# Substitutions in a minibinder against a Bacteroides SH3 β-barrel protein

The binder covers a largely hydrophobic surface that runs from a helix of the target, past neighbouring loops, onto its β-strands. The target is an SH3 β-barrel fold-containing protein from Bacteroides, possibly represented here by a single domain. The binder is a helical protein of 84 residues.

Target sequence: MKKQRKISLGKQEEWRNKRAKHIVFEKEYTETCAAWMVKRIEALIDYMQYGHAVIAYYKQDGTFCLVRATLRHYETDFGQPYDADKMYTTLVYQDVELQRWNTFRIENFLEWKPVV

Starting binder sequence: QESARFFALKPIFQEMIRKAEKGNDEMVRKIARYFFSEEILKRFIREIFSSFPEKERKSAEKVIEIVGEVLGSLGKIFEIFREQ

Modelled complex:
Amino acid sequence: MKKQRKISLGKQEEWRNKRAKHIVFEKEYTETCAAWMVKRIEALIDYMQYGHAVIAYYKQDGTFCLVRATLRHYETDFGQPYDADKMYTTLVYQDVELQRWNTFRIENFLEWKPVV
Amino acid sequence: QESARFFALKPIFQEMIRKAEKGNDEMVRKIARYFFSEEILKRFIREIFSSFPEKERKSAEKVIEIVGEVLGSLGKIFEIFREQ
């Protein structure tokens, strides 16, 4: 019964903590700021399953990016649901304007807003 | 936490300064429309503006004016500067 896709709350908290520790290590943000960022990223992933978001982030080379992004077509394109925990330090998205799949590192995340 | 959200906007504001220094006012306006409100801008002026080095203050003031113009808040922004 519990062997399907139902991940335990302890496992979800473990991945949340790993992401927060990664952000603290890479950017030297406070633990409170990093925890807030992880919660924003989790909400972003959830929202992008069904809609578009505007995301602000930096590339590793320092380039500022402002993109319209979605995950609505991930399962269709890749044959399985998006699993953010497999590469927990990166976030995958489809650039709506360029129609390309792209990624960014979570420590470089700045903010997002839903497109209504 | 609201304080964490507020501080997450500081790097975005710094990028707006860089865009303004390069003359890209339209990108500054675009970012402002997505991420700023009058309440956030007023708080940013009161709490963060003084932390910028003097050499960046002219560019920061330009960004604040652009954001205030986008938000229709210029009168209130000038009032805040008079208080400081």
């Amino acid at each position: 019964m519990k062997k399907q896709r139902k991940i335990s709350l302890g496992k979800q908290e473990e991945w949340r903590n790993k992401r927060a520790k990664h952000i603290v290590f890479e950017k030297e943000y406070t633990e409170t700021c990093a925890a807030w960022m992880v919660k924003r990223i989790e909400a972003l992933i959830d929202y992008m399953q069904y809609g578009h978001a505007v995301i602000a982030y930096y590339k590793q080379d320092g380039t500022f990016c402002l993109v319209r992004a979605t995950l609505r077509h991930y399962e269709t394109d890749f044959g399985q649901p998006y699993d953010a925990d497999k590469m927990y330090t990166t976030l995958v998205y489809q650039d709506v304007e360029l129609q390309r799949w792209n990624t960014f590192r979570i420590e470089n995340f700045l903010e997002w807003k839903p497109v209504v | 936490q609201e304080s964490a959200r507020f501080f997450a906007l500081k790097p975005i504001f710094q990028e707006m300064i860089r865009k303004a220094e390069k003359g890209n006012d339209e990108m500054v306006r675009k970012i402002a429309r997505y991420f700023f409100s009058e309440e956030i801008l007023k708080r940013f002026i009161r709490e963060i503006f003084s932390s910028f080095p003097e050499k960046e203050r002219k560019s920061a003031e330009k960004v604040i004016e652009i954001v205030g113009e986008v938000l229709g808040s210029l009168g209130k922004i000038f009032e805040i500067f008079r208080e400081q």

All structures are predictions, and effects on binding are computed from them rather than measured.

At the start, the binder's first helix reaches from target W36 past L110 to Y58 and F64. Its second helix lies against the target strands around V54, A56 and L66. Substitutions always refer to the binder, and each variant is compared with the parent, the best design up to that point.

## R5K

R5, in the first helix, rests against target W36. Replacing it with lysine is predicted to improve binding, and the variant becomes the parent. K5 keeps both the positive charge and the W36 contact. Nearby, binder F7 gains contacts with target Y29, C33 and W36, while binder A8 leaves W36. The benefit may come from this reseating of the helix more than from the lysine itself.

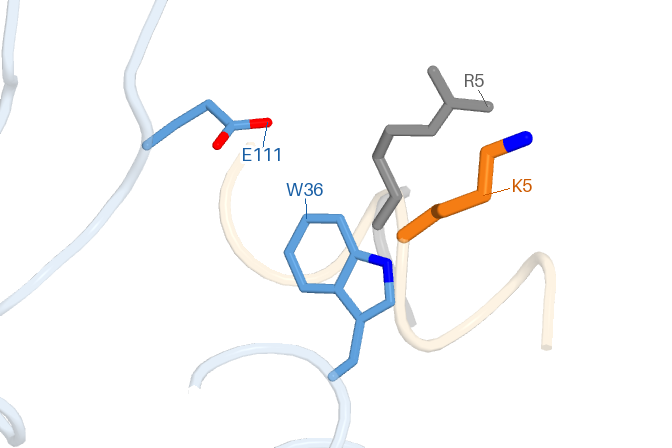
R5K beside target W36 and E111, with the old side chain in gray, the new one in orange and target residues in blue. Here and below, any dashes link polar atoms that lie close in one sampled model; the text counts only contacts that most of the models share.

## A8E

The methyl group of binder A8 touches target L110. With glutamate here, predicted binding is much weaker, and the parent is retained. The complex can no longer be modelled reliably, so no new contacts can be assigned. A likely cause is the cost of stripping water from a carboxylate in nonpolar surroundings.

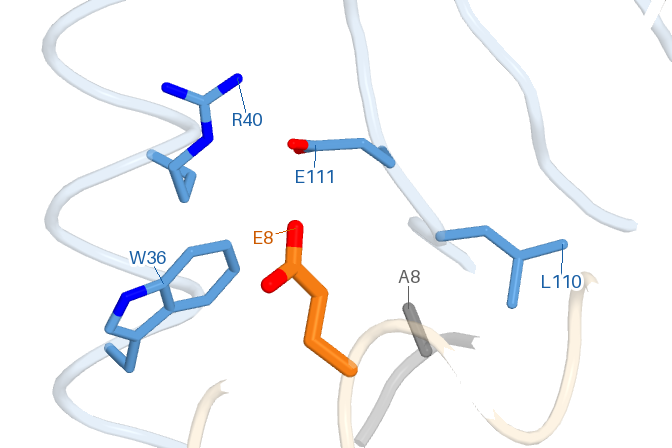
A8E with target W36, R40, L110 and E111.

## F7G

The ring of binder F7 lies against target Y29, C33, W36 and M37. Changing it to glycine is predicted to impair binding severely, and the change is discarded. G7 makes no consistent contact, and the return of binder A8 to target W36 does not compensate. Losing the ring probably uncovers a hydrophobic patch, and glycine's flexibility may also destabilize the helix.

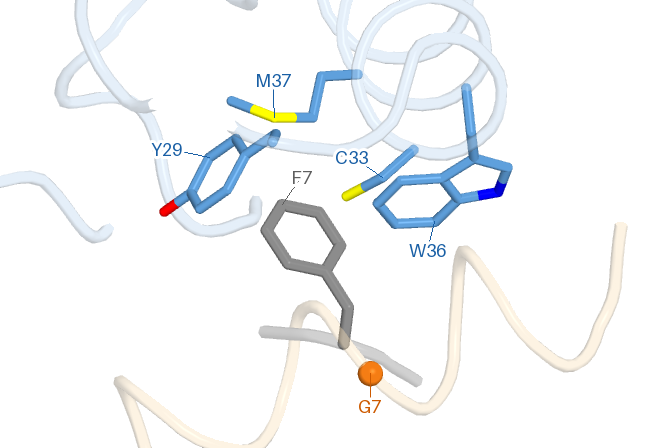
F7G with target Y29, C33, W36 and M37.

## A8L

Binder A8, next to target L110, is now replaced by leucine. Predicted binding is stronger, and A8L is carried forward. L8 reaches target Y29, C33 and M37, apparently filling a hydrophobic space that alanine is too small to occupy. The rest of the helix adjusts: binder P11 meets target Y58, F7 gives up target W36 and M37, and E15 loses its hydrogen bond to Y58. The new nonpolar contact seems to outweigh these losses.

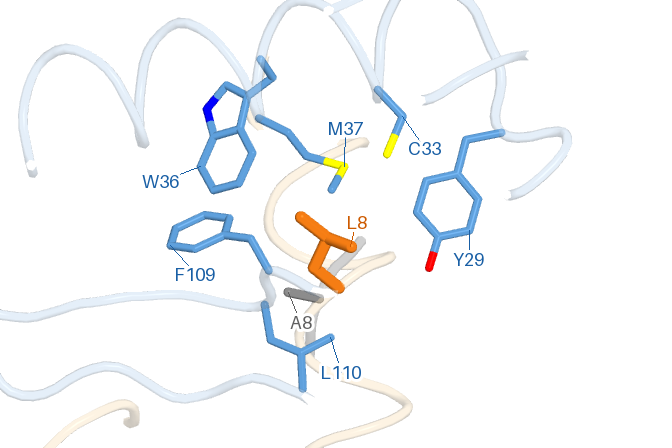
A8L with target Y29, C33, W36, M37, F109 and L110.

## L8Q

Glutamine takes the place of binder L8, which touches target Y29, C33 and M37. This is predicted to impair binding, so leucine stays. Q8 contacts target W36, M37 and L110 and hydrogen-bonds to the backbone of F109 and L110. Those bonds may only replace ones the amide would make with water. Together with the alanine and glutamate results, this suggests that the site prefers nonpolar bulk.

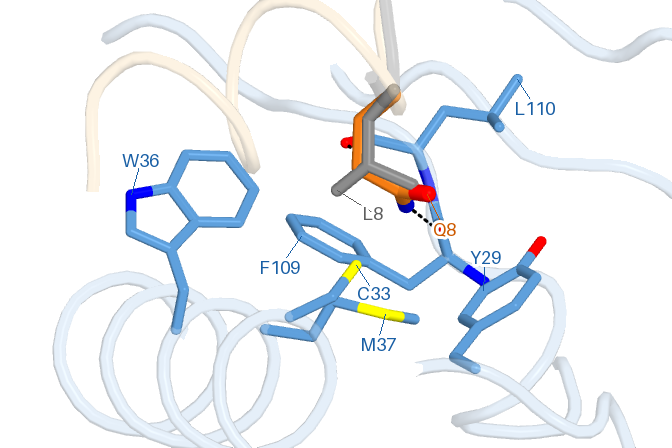
L8Q with target Y29, C33, W36, M37, F109 and L110.

## Q1E, E15K and Y34D

In the parent, binder Q1 touches target W36, E15 touches target F64, and Y34 touches target V54. Substituting all three gives far weaker predicted binding, and none is kept. No dependable binding arrangement emerges. Each substitution alters charge at the interface, but their individual effects cannot be separated.

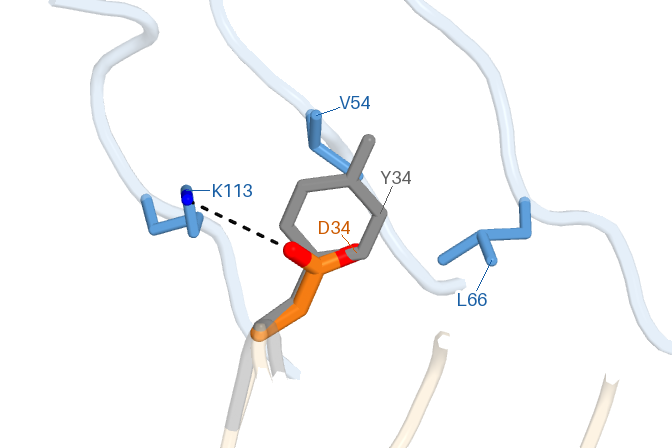
Y34D with target V54, L66 and K113.

## K19Y

Binder K19, late in the first helix, has no persistent contact with the target. Tyrosine at this position is predicted to improve binding and enters the parent. Y19 settles against target F64, and binder E15 regains its hydrogen bond to target Y58 while also lying along that ring. The added aromatic contact plausibly extends the interface and steadies this end of the helix.

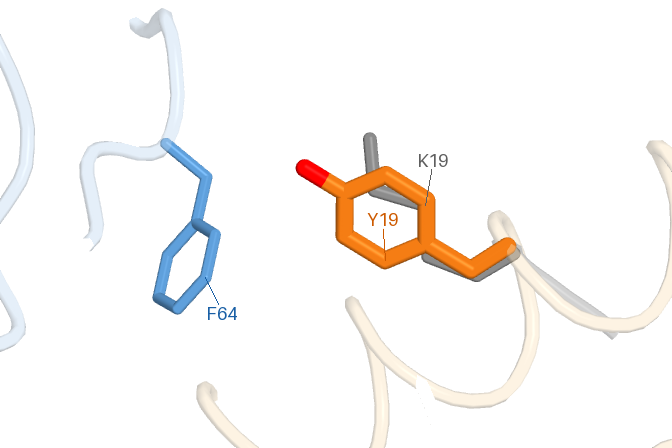
K19Y with target F64.

## F35L

Binder F35, in the second helix, sits among target A56, L66, E111, W112 and K113. Predicted binding weakens when it becomes leucine, and the parent stands. L35 reaches only L66. Binder P11 also loses target Y58 and L110, and binder K5 comes close to the like-charged target K113. Leucine is hydrophobic but seems too small to span this site, which may let the binder shift.

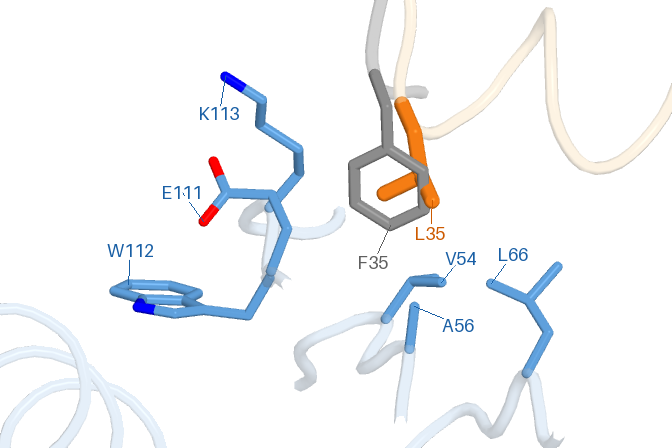
F35L with target V54, A56, L66, E111, W112 and K113.

## Y19R

Arginine replaces binder Y19, the partner of target F64. The result is a large drop in predicted binding, and tyrosine is retained. R19 only grazes F64, and binder E15 no longer lies along the ring of target Y58. Like the original lysine, a flexible, charged side chain appears to cover F64 less well than an aromatic ring does.

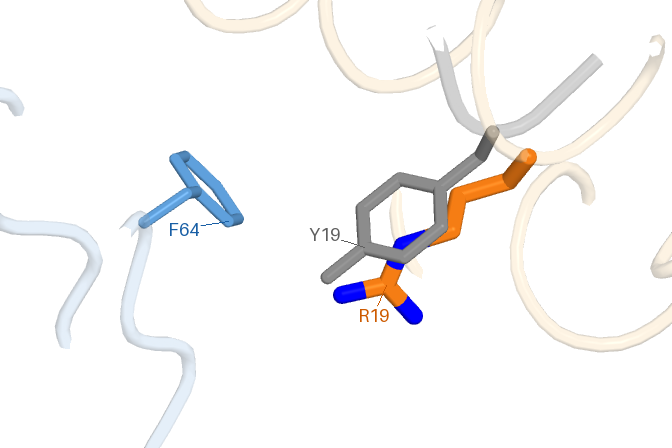
Y19R with target F64.

## I66L

Binder I66 is in the fourth helix and has no regular contact with the target. Leucine leaves predicted binding essentially unchanged and is not adopted. The new side chain also stays clear of the target, as expected for a conservative exchange away from the interface.

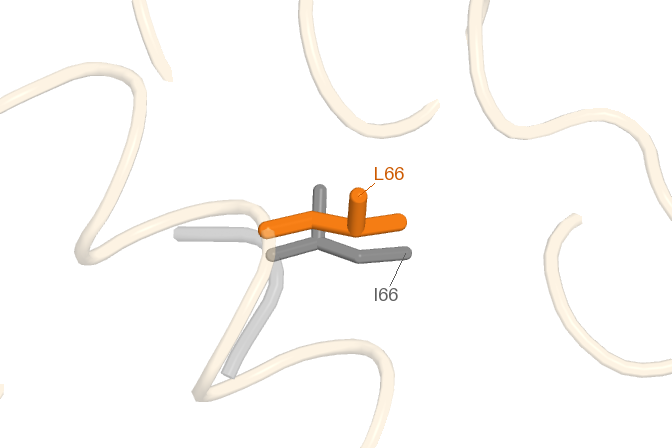
I66L, with no target residue close enough to be drawn.

## Y34F

Binder Y34 leans on target V54, and phenylalanine removes only its hydroxyl group. The substitution is predicted to impair binding, so the parent is unchanged. F34 still touches V54, and the contacts do not explain the loss. A polar tip may suit this position, although no hydrogen bond from Y34 to the target is seen.

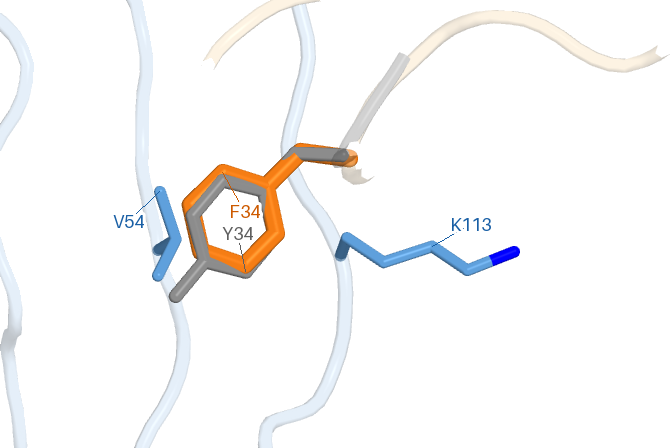
Y34F with target V54 and K113.

## E15W

Binder E15 hydrogen-bonds to target Y58 and lies against both Y58 and F64. With tryptophan, predicted binding is weaker, and the variant is set aside. W15 touches target T63 and F64, and binder I12 also reaches F64, but the interactions of position 15 with Y58 disappear. Extra hydrophobic bulk apparently cannot replace glutamate's fit against that tyrosine.

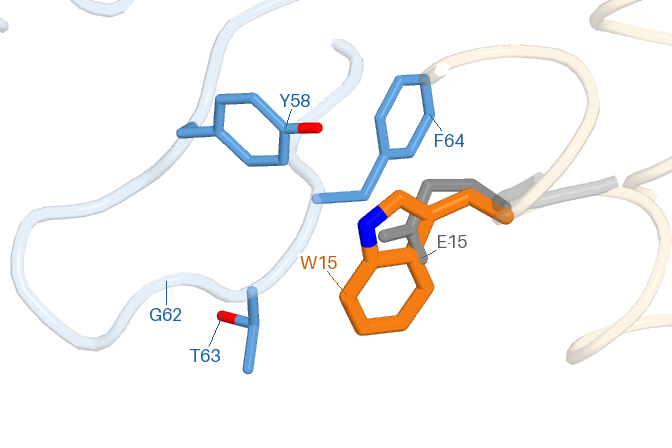
E15W with target Y58, G62, T63 and F64.

## F7M, R18F and Y34W

Binder F7 contacts target Y29 and C33, R18 just brushes target Y58, and Y34 contacts target V54. Together, the three substitutions are predicted to impair binding and are not carried forward. W34 extends from target V54 to K113 and V115, but neither M7 nor F18 holds a contact, and binder Y19 loses target F64. The loss of aromatic contacts along the first helix could account for the result, though no single substitution can be blamed.

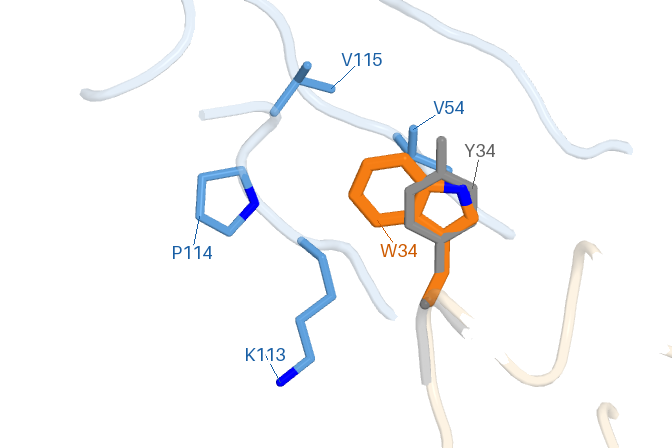
Y34W with target V54, K113, P114 and V115.

## E15T

Threonine replaces binder E15, which touches target Y58 and F64 and hydrogen-bonds to Y58. Predicted binding falls sharply, and glutamate stays. T15 keeps a hydrogen bond to Y58 and the F64 contact, and the backbone of binder P11 gains a hydrogen bond to Y58. However, the shorter side chain no longer lies along the Y58 ring, so hydrogen bonding alone seems insufficient. Threonine's β-branch is also unfavorable in helices, but the contacts do not account for the size of the drop.

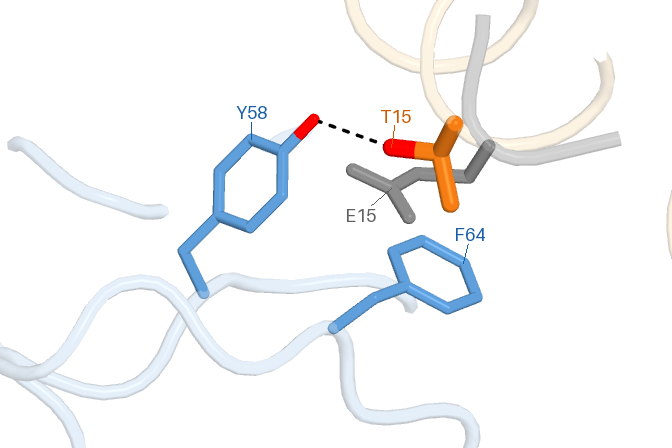
E15T with target Y58 and F64.

## F7L, I12L and E15S

In the parent's first helix, F7 meets target Y29 and C33, I12 meets target A56 and L110, and E15 meets target Y58 and F64. This combination is predicted to impair binding greatly, and the parent is kept. L7 has no lasting contact, and L12 moves to target F64. S15 behaves like threonine, hydrogen-bonding to Y58 and touching F64, with the backbone of binder P11 again bonding to Y58. These losses echo earlier ones at positions 7 and 15, but their shares are unknown.

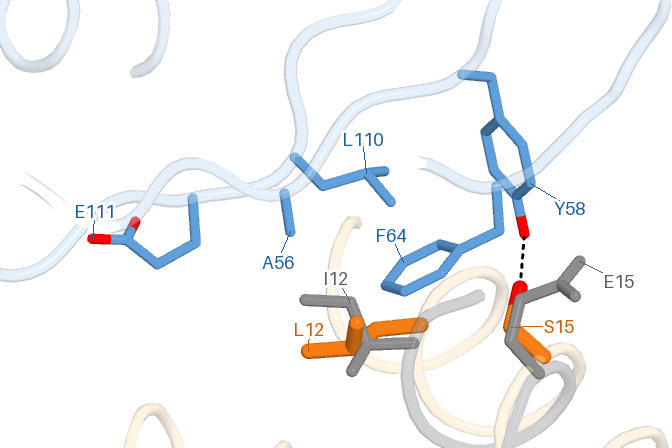
I12L and E15S with target A56, Y58, F64, L110 and E111.

## A4P, P11K and Y34D

Binder A4 touches target C33 and W36, P11 touches target Y58 and L110, and Y34 touches target V54. With all three replaced, predicted binding is stronger, and this variant becomes the parent. P4 adds target T32 to the contacts alanine made, K11 lies against target Y29 and L110, and D34 touches target V54 and K113. Binder L8 exchanges target C33 for W36.

Proline is generally better tolerated near the start of a helix than within it, and aspartate could complement the charge of K113. Either might contribute, but no substitution is isolated. Y34D also appears with Q1E and E15K, where predicted binding is far weaker, showing how little a combination reveals about one member.

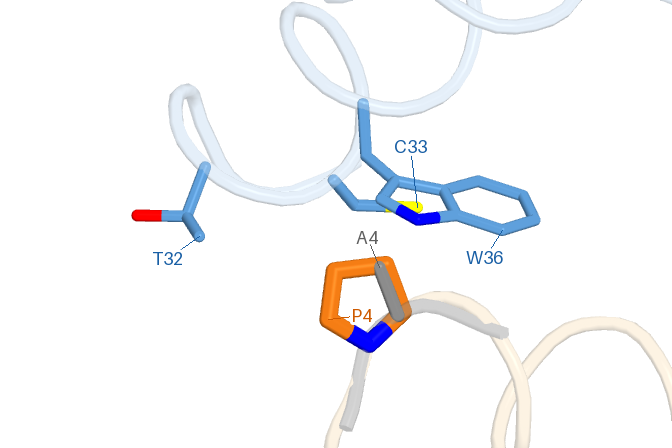
A4P with target T32, C33 and W36.

## P4S, E15A and F35Y

Binder P4 rests on target T32, C33 and W36, and E15 engages target Y58 and F64. Binder F35 occupies the site formed by target A56, L66 and E111 to K113. The triple substitution is predicted to impair binding and is dropped. S4 loses T32, A15 keeps only F64, and binder L8 returns from target W36 to C33. Y35 retains phenylalanine's contacts and adds hydrogen bonds to the backbone of target V54 and A56. The losses in the first helix may outweigh those bonds, but the effect of F35Y alone remains unknown.

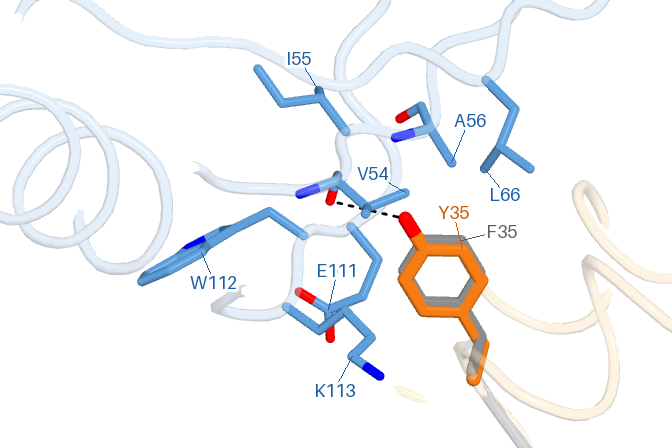
F35Y with target V54, I55, A56, L66, E111, W112 and K113.

## The final design

The best design overall carries A4P, R5K, A8L, P11K, K19Y and Y34D. Its predicted binding is far stronger than that of the starting design, and its interface is modelled with confidence.

Final binder sequence: QESPKFFLLKKIFQEMIRYAEKGNDEMVRKIARDFFSEEILKRFIREIFSSFPEKERKSAEKVIEIVGEVLGSLGKIFEIFREQ

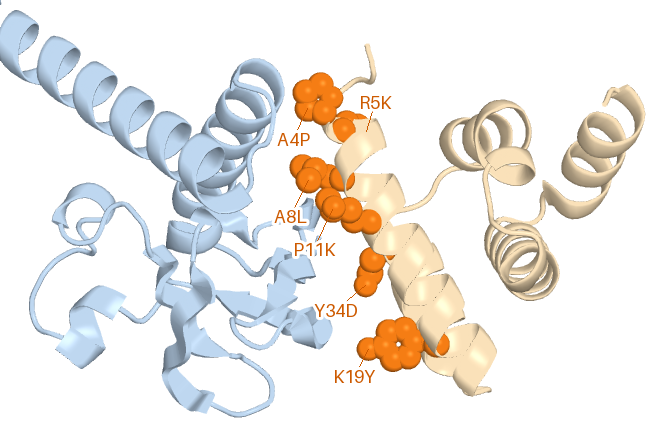
The final complex, with the target in pale blue, the binder in pale orange and side chains that differ from the start as orange spheres.

## What the predictions favor against this target

The predictions favor hydrophobic cover of the target patch formed by Y29, C33, W36 and M37, provided by phenylalanine at binder position 7 and leucine at 8. Binder P4 and K5 border this patch, while K11 and I12 lie against target L110. Further along, they favor glutamate at binder position 15, which both hydrogen-bonds to and lies against target Y58, and an aromatic ring at 19 to cover target F64.

In the second helix, binder position 35 appears to need a ring large enough to reach from target A56 and L66 to E111, W112 and K113, with binder K30 and I31 touching target L66 and F64 nearby. Aspartate at binder position 34, beside target K113, is supported only in combination with P4 and K11.

The predictions argue against polar or charged residues at binder position 8, removal of the ring at 7 or 35, long cationic side chains at 19, phenylalanine at 34, and short or bulky replacements at 15. Added hydrogen bonds do not rescue predicted binding in variants that also give up close nonpolar contact.